# Reading the interface between a minibinder and a CBS domain protein

The target is a CBS domain-containing protein from Pseudomonadota, and the sequence here may be just one domain of it.

Target sequence: MVSTLHAAGVGTQENRTRRRFMTYTRLPARSLDQNAGLLRPACILPERVGLENPALDVMTDFRRLTAFIATPGDTITQAEERMIRRKVRLLFVMDTLDRVAGLITSTDIQGEKPLKIVQSRGIRRDEVLVADIMTPVDRLEAVDFDDIAHARVGHVLETLKARGRQHALVIEHTEGRQMVRGLLSLSQLCKQLGVTVETTEVADTFLEIEQQLAHV

Starting minibinder, 93 residues: PSAKELAREFIDLLEAAGAEDTIPGLPESASVAFRKSMYRLAPRLLELVRAGYSAEELLEEFRRMIKEQIRRFPGARGKLERILELADEAASQ

Predicted structure:
Amino acid sequence: MVSTLHAAGVGTQENRTRRRFMTYTRLPARSLDQNAGLLRPACILPERVGLENPALDVMTDFRRLTAFIATPGDTITQAEERMIRRKVRLLFVMDTLDRVAGLITSTDIQGEKPLKIVQSRGIRRDEVLVADIMTPVDRLEAVDFDDIAHARVGHVLETLKARGRQHALVIEHTEGRQMVRGLLSLSQLCKQLGVTVETTEVADTFLEIEQQLAHV
Amino acid sequence: PSAKELAREFIDLLEAAGAEDTIPGLPESASVAFRKSMYRLAPRLLELVRAGYSAEELLEEFRRMIKEQIRRFPGARGKLERILELADEAASQ
Repeated sequence: MVSTLHAAGVGTQENRTRRRFMTYTRLPARSLDQNAGLLRPACILPERVGLENPALDVMTDFRRLTAFIATPGDTITQAEERMIRRKVRLLFVMDTLDRVAGLITSTDIQGEKPLKIVQSRGIRRDEVLVADIMTPVDRLEAVDFDDIAHARVGHVLETLKARGRQHALVIEHTEGRQMVRGLLSLSQLCKQLGVTVETTEVADTFLEIEQQLAHV
Repeated sequence: PSAKELAREFIDLLEAAGAEDTIPGLPESASVAFRKSMYRLAPRLLELVRAGYSAEELLEEFRRMIKEQIRRFPGARGKLERILELADEAASQ
């Protein structure tokens, strides 16, 4: 009896419309333009800067790019493989409570630190942990984002030079907690300044940068 | 203290142990395995909190974990017993 009433066109057009189960409609769609491009995060920073450019032009911004991580218990082999797979040269070392424990770079892994650990402890290189060679959090320096937002590239260069650092972190406060917002990198800075550096000594690096920038 | 607060304390204890270069009573080869085990146990405590363990249940499971580590690493007994003492102290607050 009930099925016959439904089959006999029970309900007006308005009732059938009201009993349609969803208010969702498909979004309007159109064909992609033949000249459409793709937004990519790496295209945000300018390829070249001068000392007068805003400091933000040389900051890696973690509100726009994903920072990749390691744990203190990872081996350096695992960290290196992750760097290769992710096409990065730096990992933030994060503990279980999502706190920054340190920083590890490809230079750390490929430099003298693992060799010294292997020699002093008599362990294999594949047993060296990220915790053993990372720059620990108590040796990391940071600049406030508010200061970077009002600074120039020249201030970034002088900041790195003052402590002979290859990296500096940029911090802000979110919900009452200090958060790493960005990264300043000497190698990225040199690339954007158009400076080529042949030395591995940090102090000599700054001297060479300053000499190249003195050219008109 | 809440289960979440205790888990944070226990995680800090485990990761501090993992950060120590040398553990009295362990050879260097066993030290690496011990440190890796400490780092691996820490995230399991968050899993237990997410599973709804009470503070008392979390403490009992942590004790079981540490006693298992004493069996695996007898040379680390002193360090691991100290961790149990600190865990009991944190739970009694």

The site consists largely of loops. The target's Asp95, Thr96, Leu97 and Arg99 meet the binder's helix 1, with helix 2 also reaching Thr96. Helix 2 covers the target's Pro72 and Gly73 as well and, along with a binder loop, faces the stretch from Arg121 to Asp132.

All structures and binding outcomes here are computed, not measured. Each candidate is built on the running best and compared with it, and substitutions always refer to the binder.

## R8Y

The binder's Arg8, in helix 1, rests against the target's Leu97. Is R8Y a help, a hindrance or neither for binding?

Prediction: A help, and R8Y joins the running best.

Tyr8 keeps the Leu97 contact, and an aromatic ring may suit that hydrophobic side chain better. The binder's Glu15 loses its packing against the target's Thr96 but keeps its hydrogen bonds.

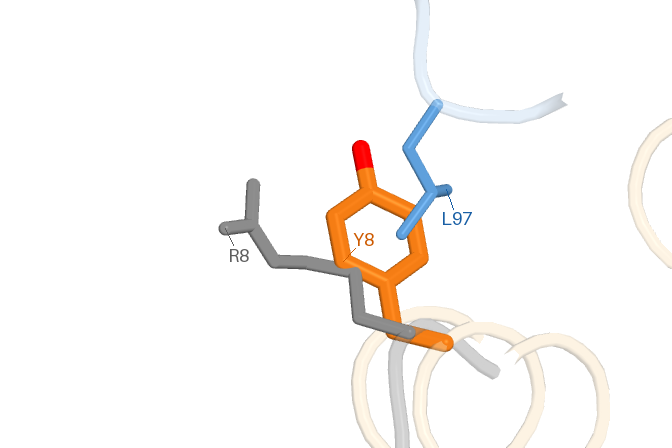
R8Y beside Leu97, with the old side chain gray, the new one orange and the target's residues blue. Only one of the repeated predictions is pictured each time, with dashes for its possible hydrogen bonds; some don't hold up in repeat predictions, and the text doesn't count them.

## E15L + D21Y + Y39F

The binder's Glu15 (helix 1) hydrogen-bonds to the target's Thr96, while its Asp21 (loop) touches Arg121 and its Tyr39 (helix 2) covers Pro72 and Gly73. Does E15L + D21Y + Y39F improve binding?

Prediction: No, it is a large regression.

No reliable bound arrangement emerges. Lost polar groups may be responsible, but the three effects cannot be separated.

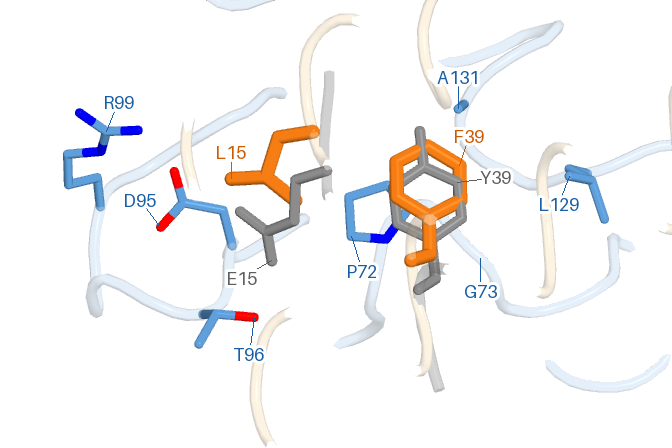
Y39F and E15L, with target residues including Pro72, Gly73, Asp95 and Thr96.

## R35W

In helix 2, the binder's Arg35 forms a salt bridge with the target's Asp132 and leans on Leu129, close to the like-charged Arg121. Is the binder worse after R35W?

Prediction: Yes, it binds far worse.

Its placement becomes uncertain. Tryptophan is bulky and neutral, so losing the salt bridge is a likely cause.

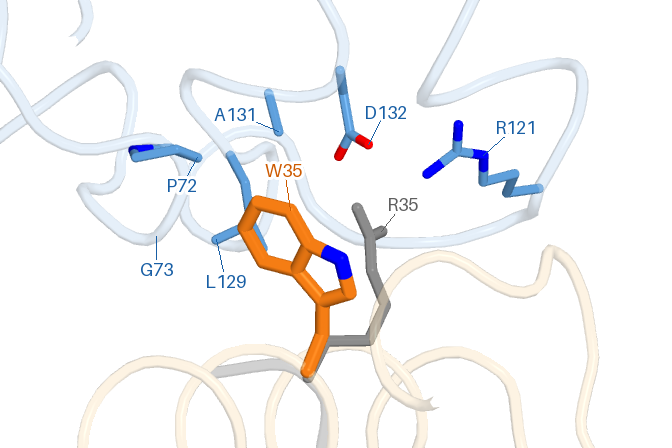
R35W laid onto the earlier design's pose, near the target's Arg121, Leu129 and Asp132.

## K4M

The binder's Lys4, early in helix 1, makes no lasting contact with the target. What is the verdict on K4M: help, hindrance or neither?

Prediction: A hindrance.

The variant has no dependable docked position, and the contacts do not explain why.

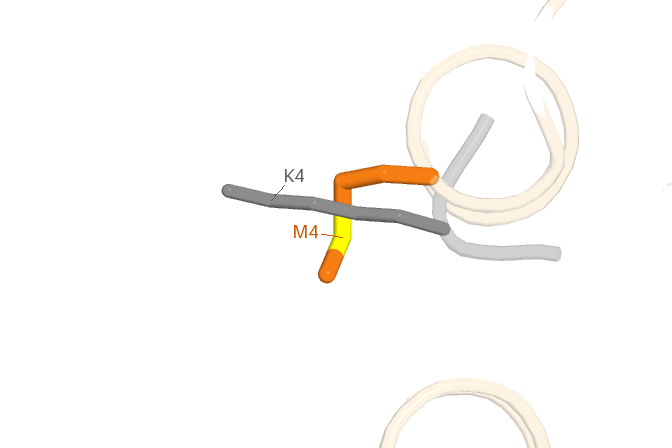
K4M, with no target residue close enough to draw.

## E15N

The binder's Glu15 hydrogen-bonds to both the backbone and side chain of the target's Thr96, despite the nearby negative charge of Asp95. Is E15N an improvement?

Prediction: No, a steep regression.

The complex is left unresolved. Asparagine removes the charge repulsion, but may be too short to keep those hydrogen bonds.

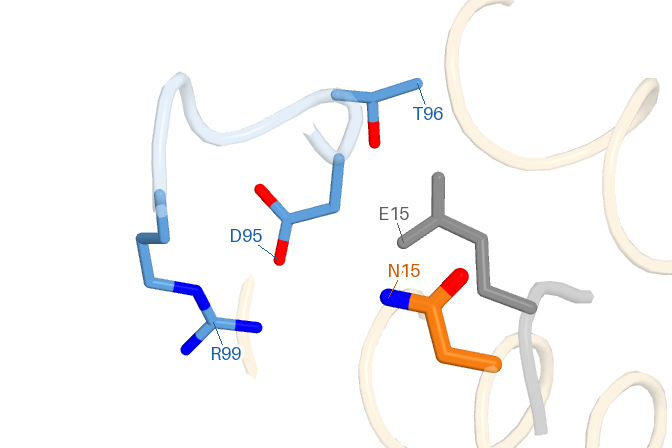
E15N with the target's Asp95, Thr96 and Arg99.

## E15Y

E15Y gives the same binder position, partner to the target's Thr96, a long aromatic side chain. Does this candidate bind worse than the running best?

Prediction: Yes, much worse.

No clear binding mode appears. Reach alone seems insufficient, perhaps because a hydroxyl cannot reproduce a carboxylate's hydrogen bonding.

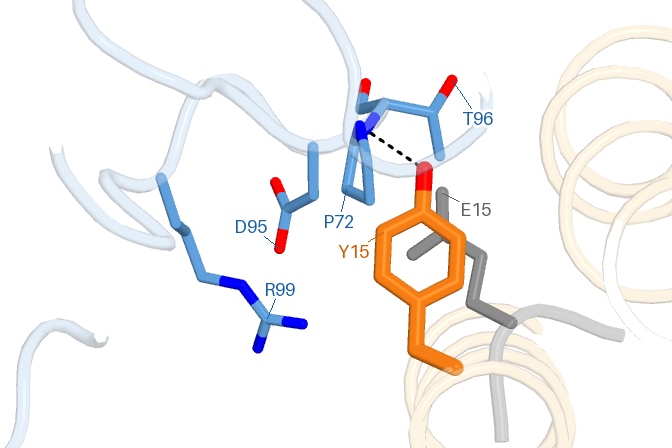
E15Y with the target's Pro72, Asp95, Thr96 and Arg99.

## D21L

The binder's loop residue Asp21 lies against the target's Arg121. Does D21L help, hinder or do neither?

Prediction: It hinders, severely.

The binder cannot be placed reliably. A branched hydrophobic side chain may fit poorly beside the charged arginine.

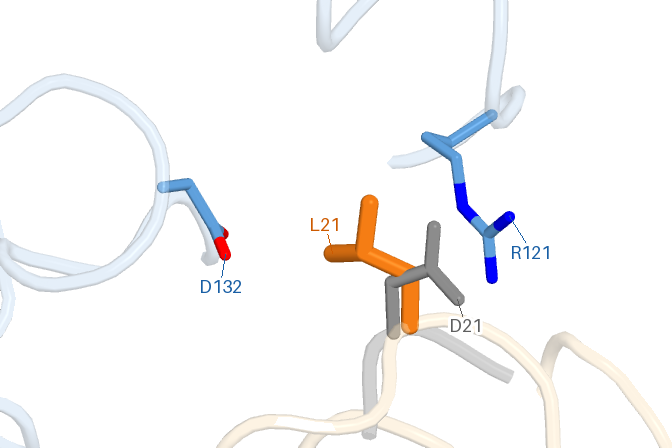
D21L with the target's Arg121 and Asp132.

## D21G

D21G removes the side chain with which the binder's Asp21 touches the target's Arg121. Does that improve binding?

Prediction: Yes, greatly. The running best now carries R8Y + D21G.

Gly21 hydrogen-bonds to Arg121 through its backbone, and the binder's Thr22 now settles against the same arginine. Glycine's small size and flexibility probably let the loop fit more closely. This also suggests that lost charge alone does not explain the leucine result.

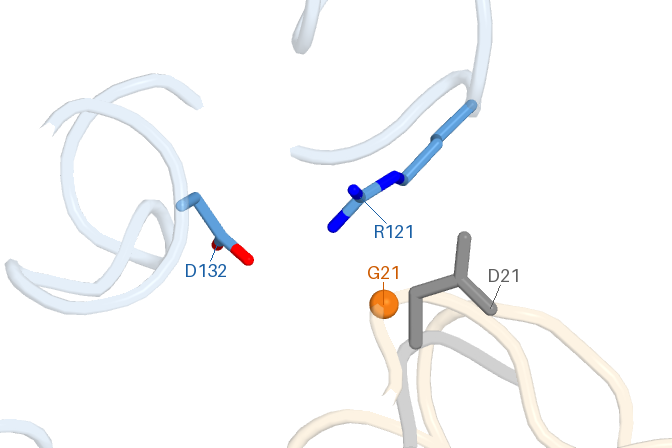
D21G with the target's Arg121 and Asp132.

## S54T

The binder's Ser54 sits in a loop without any consistent target contact. Is binding worse after S54T?

Prediction: No, it is about the same, and Ser54 stays.

Thr54 does not engage the target either, so its extra methyl group probably matters little.

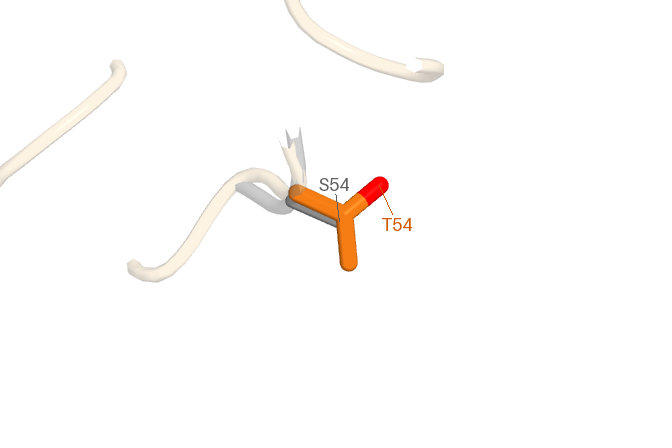
S54T, with no target residue near enough to show.

## Y8R + I11V + R35K

In helix 1, the binder's Tyr8 touches the target's Leu97, and its Ile11 touches Thr96 and Leu97. Its Arg35 pairs with the target's Asp132. Is Y8R + I11V + R35K a help, a hindrance or neither?

Prediction: A major hindrance.

No trustworthy complex results. Valine offers less packing surface, and lysine keeps arginine's charge without its reach, but no single substitution can be blamed.

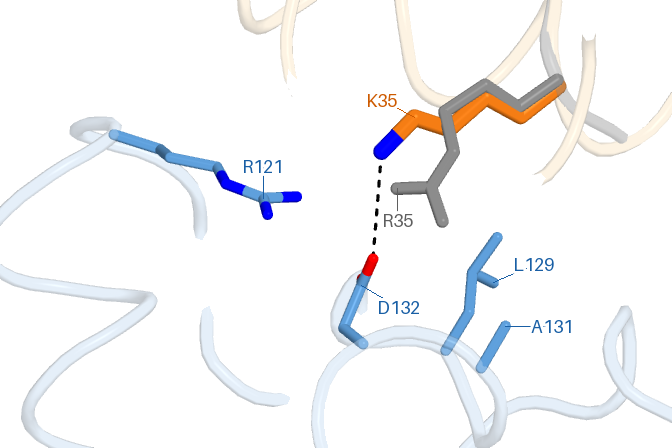
R35K with the target's Arg121, Leu129, Ala131 and Asp132.

## Y8F + E15S + R35F

The binder's Tyr8, Glu15 and Arg35 engage the target's Leu97, Thr96 and Asp132, respectively. Does Y8F + E15S + R35F represent an improvement?

Prediction: No, a large step back.

The docking is uncertain. Plausibly, serine falls short of Thr96 while phenylalanine forfeits the salt bridge, in line with the single substitutions at those positions.

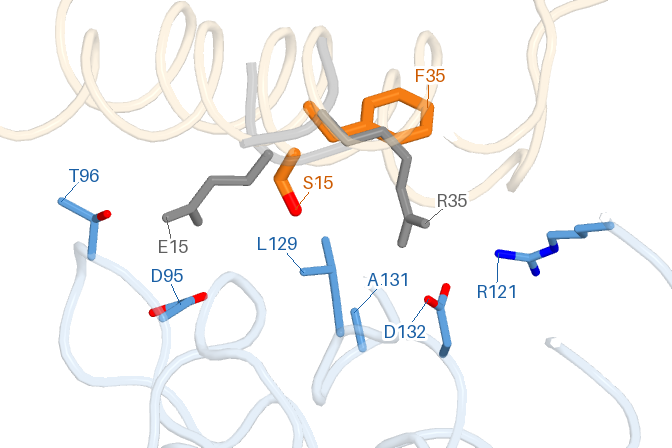
R35F and E15S laid onto the earlier design's pose, near the target's Asp95, Thr96, Leu129 and Asp132.

## E28R

The binder's Glu28, in helix 2, rests on the target's Arg121. Does E28R make a worse binder?

Prediction: Yes, it binds worse.

Arg28 hydrogen-bonds to the backbone of the target's Arg121 and touches both that residue and Gly122. Bringing positive charges together may cost more than the added contacts return.

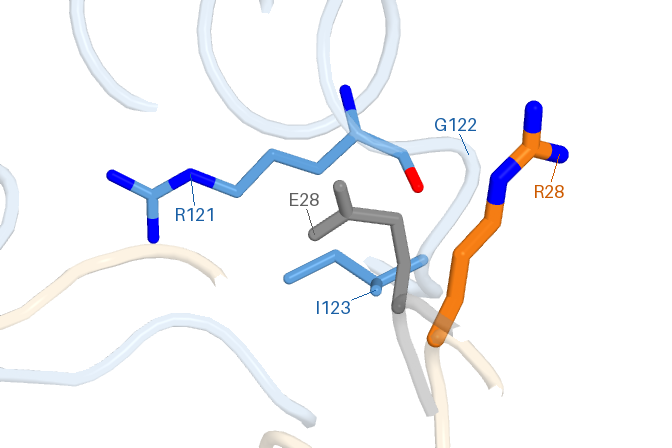
E28R with the target's Arg121, Gly122 and Ile123.

## E15Y with Gly21 in place

The binder's Glu15 still hydrogen-bonds to the backbone and side chain of the target's Thr96. With Gly21 present, is E15Y a help, a hindrance or neither?

Prediction: A hindrance.

This time the contacts can be read. Tyr15 leans on the target's Asp95 and bonds to the Thr96 backbone, but the bond to that side chain is gone, which may explain the decline. The binder's Leu46 gains contact with the target's Leu97, while its Ala42 leaves Thr96.

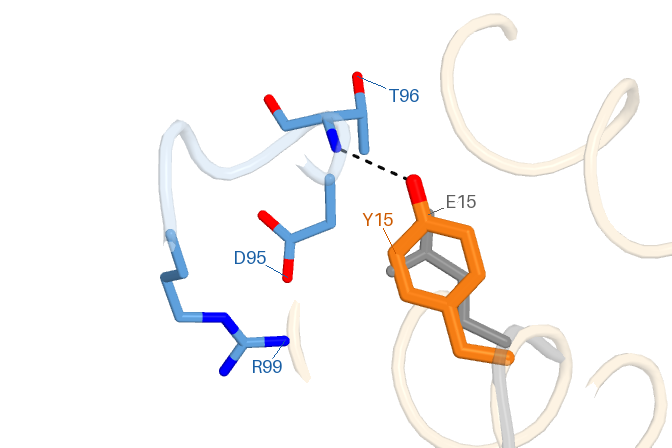
E15Y with the target's Asp95, Thr96 and Arg99.

## D12E + G21Y + A42L

The binder's Asp12 (helix 1) forms a salt bridge with the target's Arg99, its Gly21 bonds to Arg121, and its Ala42 (helix 2) touches Thr96. Is D12E + G21Y + A42L an improvement?

Prediction: No, a severe regression.

The binder finds no convincing position. All three substitutions add bulk at existing contacts, so crowding is a reasonable guess.

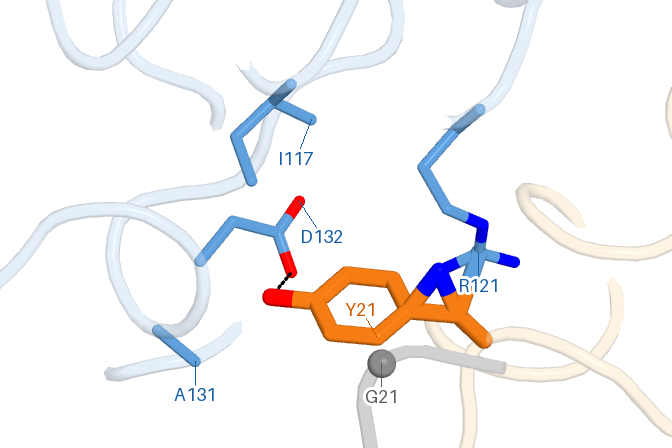
G21Y with the target's Ile117, Arg121, Ala131 and Asp132.

## L45V + D88E

Neither the binder's Leu45 (helix 2) nor its Asp88 (helix 4) keeps contact with the target. Is the binder worse after L45V + D88E?

Prediction: No, it binds better, and both substitutions join the running best.

Val45 and Glu88 also stay out of the interface, so the contacts leave this gain unexplained.

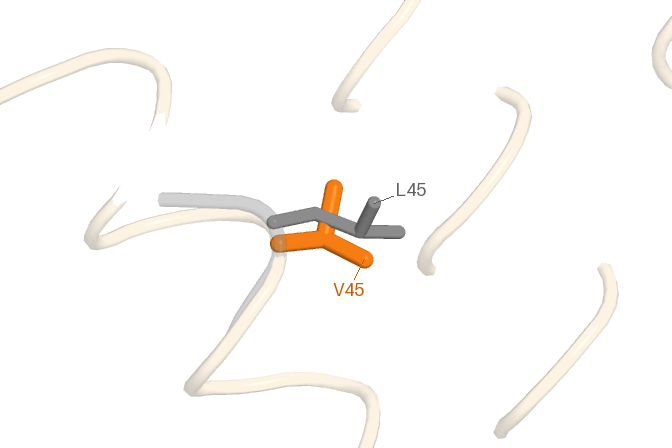
L45V, with no target residue within drawing range.

## E15N + Y39E + P43Y

The binder's Glu15 and Pro43 (helix 2) both meet the target's Thr96, and its Tyr39 lies over Pro72 and Gly73. Does E15N + Y39E + P43Y help, hinder or do neither?

Prediction: It hinders, greatly.

The bound arrangement is unclear. E15N is already unfavorable alone in an earlier background, and replacing a ring with a charge beside the target's Pro72 may add to the cost.

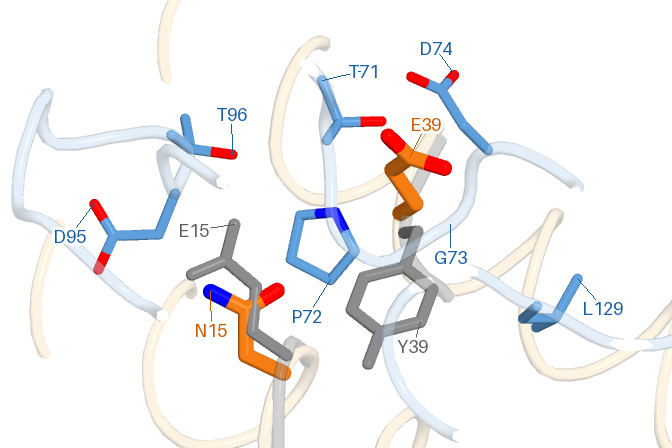
Y39E and E15N laid onto the earlier design's pose, near the target's Pro72, Gly73, Asp74 and Thr96.

## I11W + S29Y

The binder's Ile11 nestles against the target's Thr96 and Leu97, while its Ser29 (helix 2) only grazes Glu127. Does I11W + S29Y improve binding?

Prediction: No, it is a large regression.

No well-defined complex appears. Either large ring could be too much for the space available.

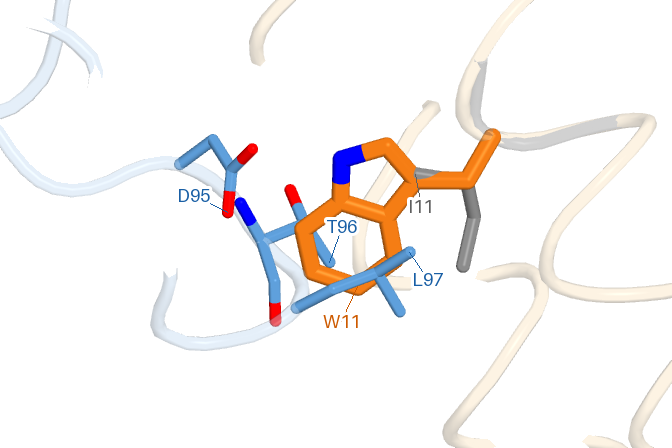
I11W laid onto the earlier design's pose, with the target's Asp95, Thr96 and Leu97.

## K4M + Y8R + E28P

The binder's Lys4 has no regular target partner, its Tyr8 touches the target's Leu97, and its Glu28 touches Arg121. Does K4M + Y8R + E28P bind worse than the running best?

Prediction: No, it binds better, and all three substitutions are kept.

Met4 stays out of the interface, and Arg8 retains the Leu97 contact. Pro28 only brushes the target's Arg121, Gly122 and Ile123, but the binder's Ser29 gains a hydrogen bond to the target's Glu127. Proline may steady the beginning of helix 2, though no candidate isolates it. Met4 and Arg8 are each the less favored option in earlier comparisons, so either context matters or proline outweighs them.

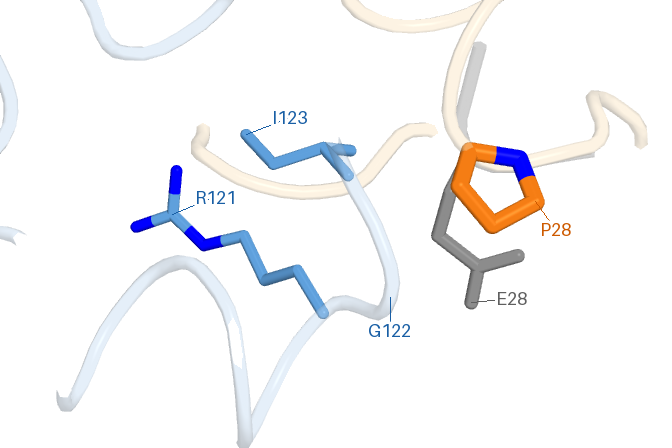
E28P with the target's Arg121, Gly122 and Ile123.

## The overall best: K4M + D21G + E28P + L45V + D88E

This last candidate is predicted to bind far better than the start, with a confidently modelled interface. Position 8 is back to its original arginine.

Final sequence: PSAMELAREFIDLLEAAGAEGTIPGLPPSASVAFRKSMYRLAPRVLELVRAGYSAEELLEEFRRMIKEQIRRFPGARGKLERILELAEEAASQ

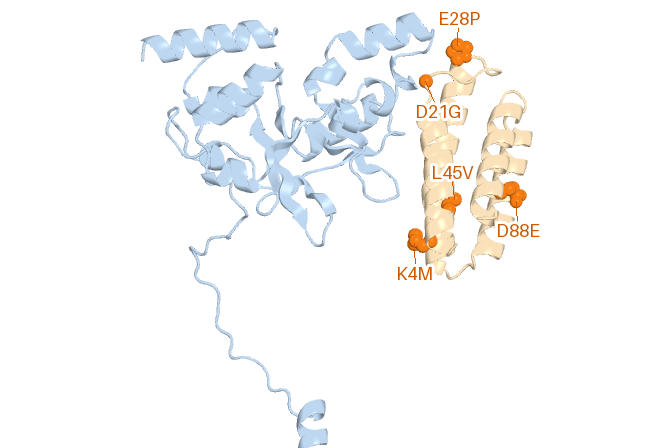
The whole final complex, with the target pale blue, the binder pale orange and side chains that differ from the start as orange spheres.

## What this target wants from a binder

Around the target's Thr96 and Leu97, the predictions favor a binder with Glu15 for hydrogen bonding, supported by nonpolar packing from Ile11, Ala42, Pro43 and Leu46. Either arginine or tyrosine at position 8 can cover Leu97. The best design also keeps its Asp12 opposite the target's Arg99 and its Tyr39 ring over Pro72 and Gly73, although neither is tested alone.

Along the target's Arg121 to Asp132 stretch, the predictions favor binder Arg35 for the salt bridge and Gly21 for a close backbone approach. The binder's Thr22, Val32 and Lys36 add packing, and its Ser29, next to Pro28, bonds to the target's Glu127.

The predictions argue against replacing the binder's Glu15 or Arg35, putting a bulky side chain at position 21, or placing arginine at position 28. Enlarging several interface side chains at once also fares poorly in these models.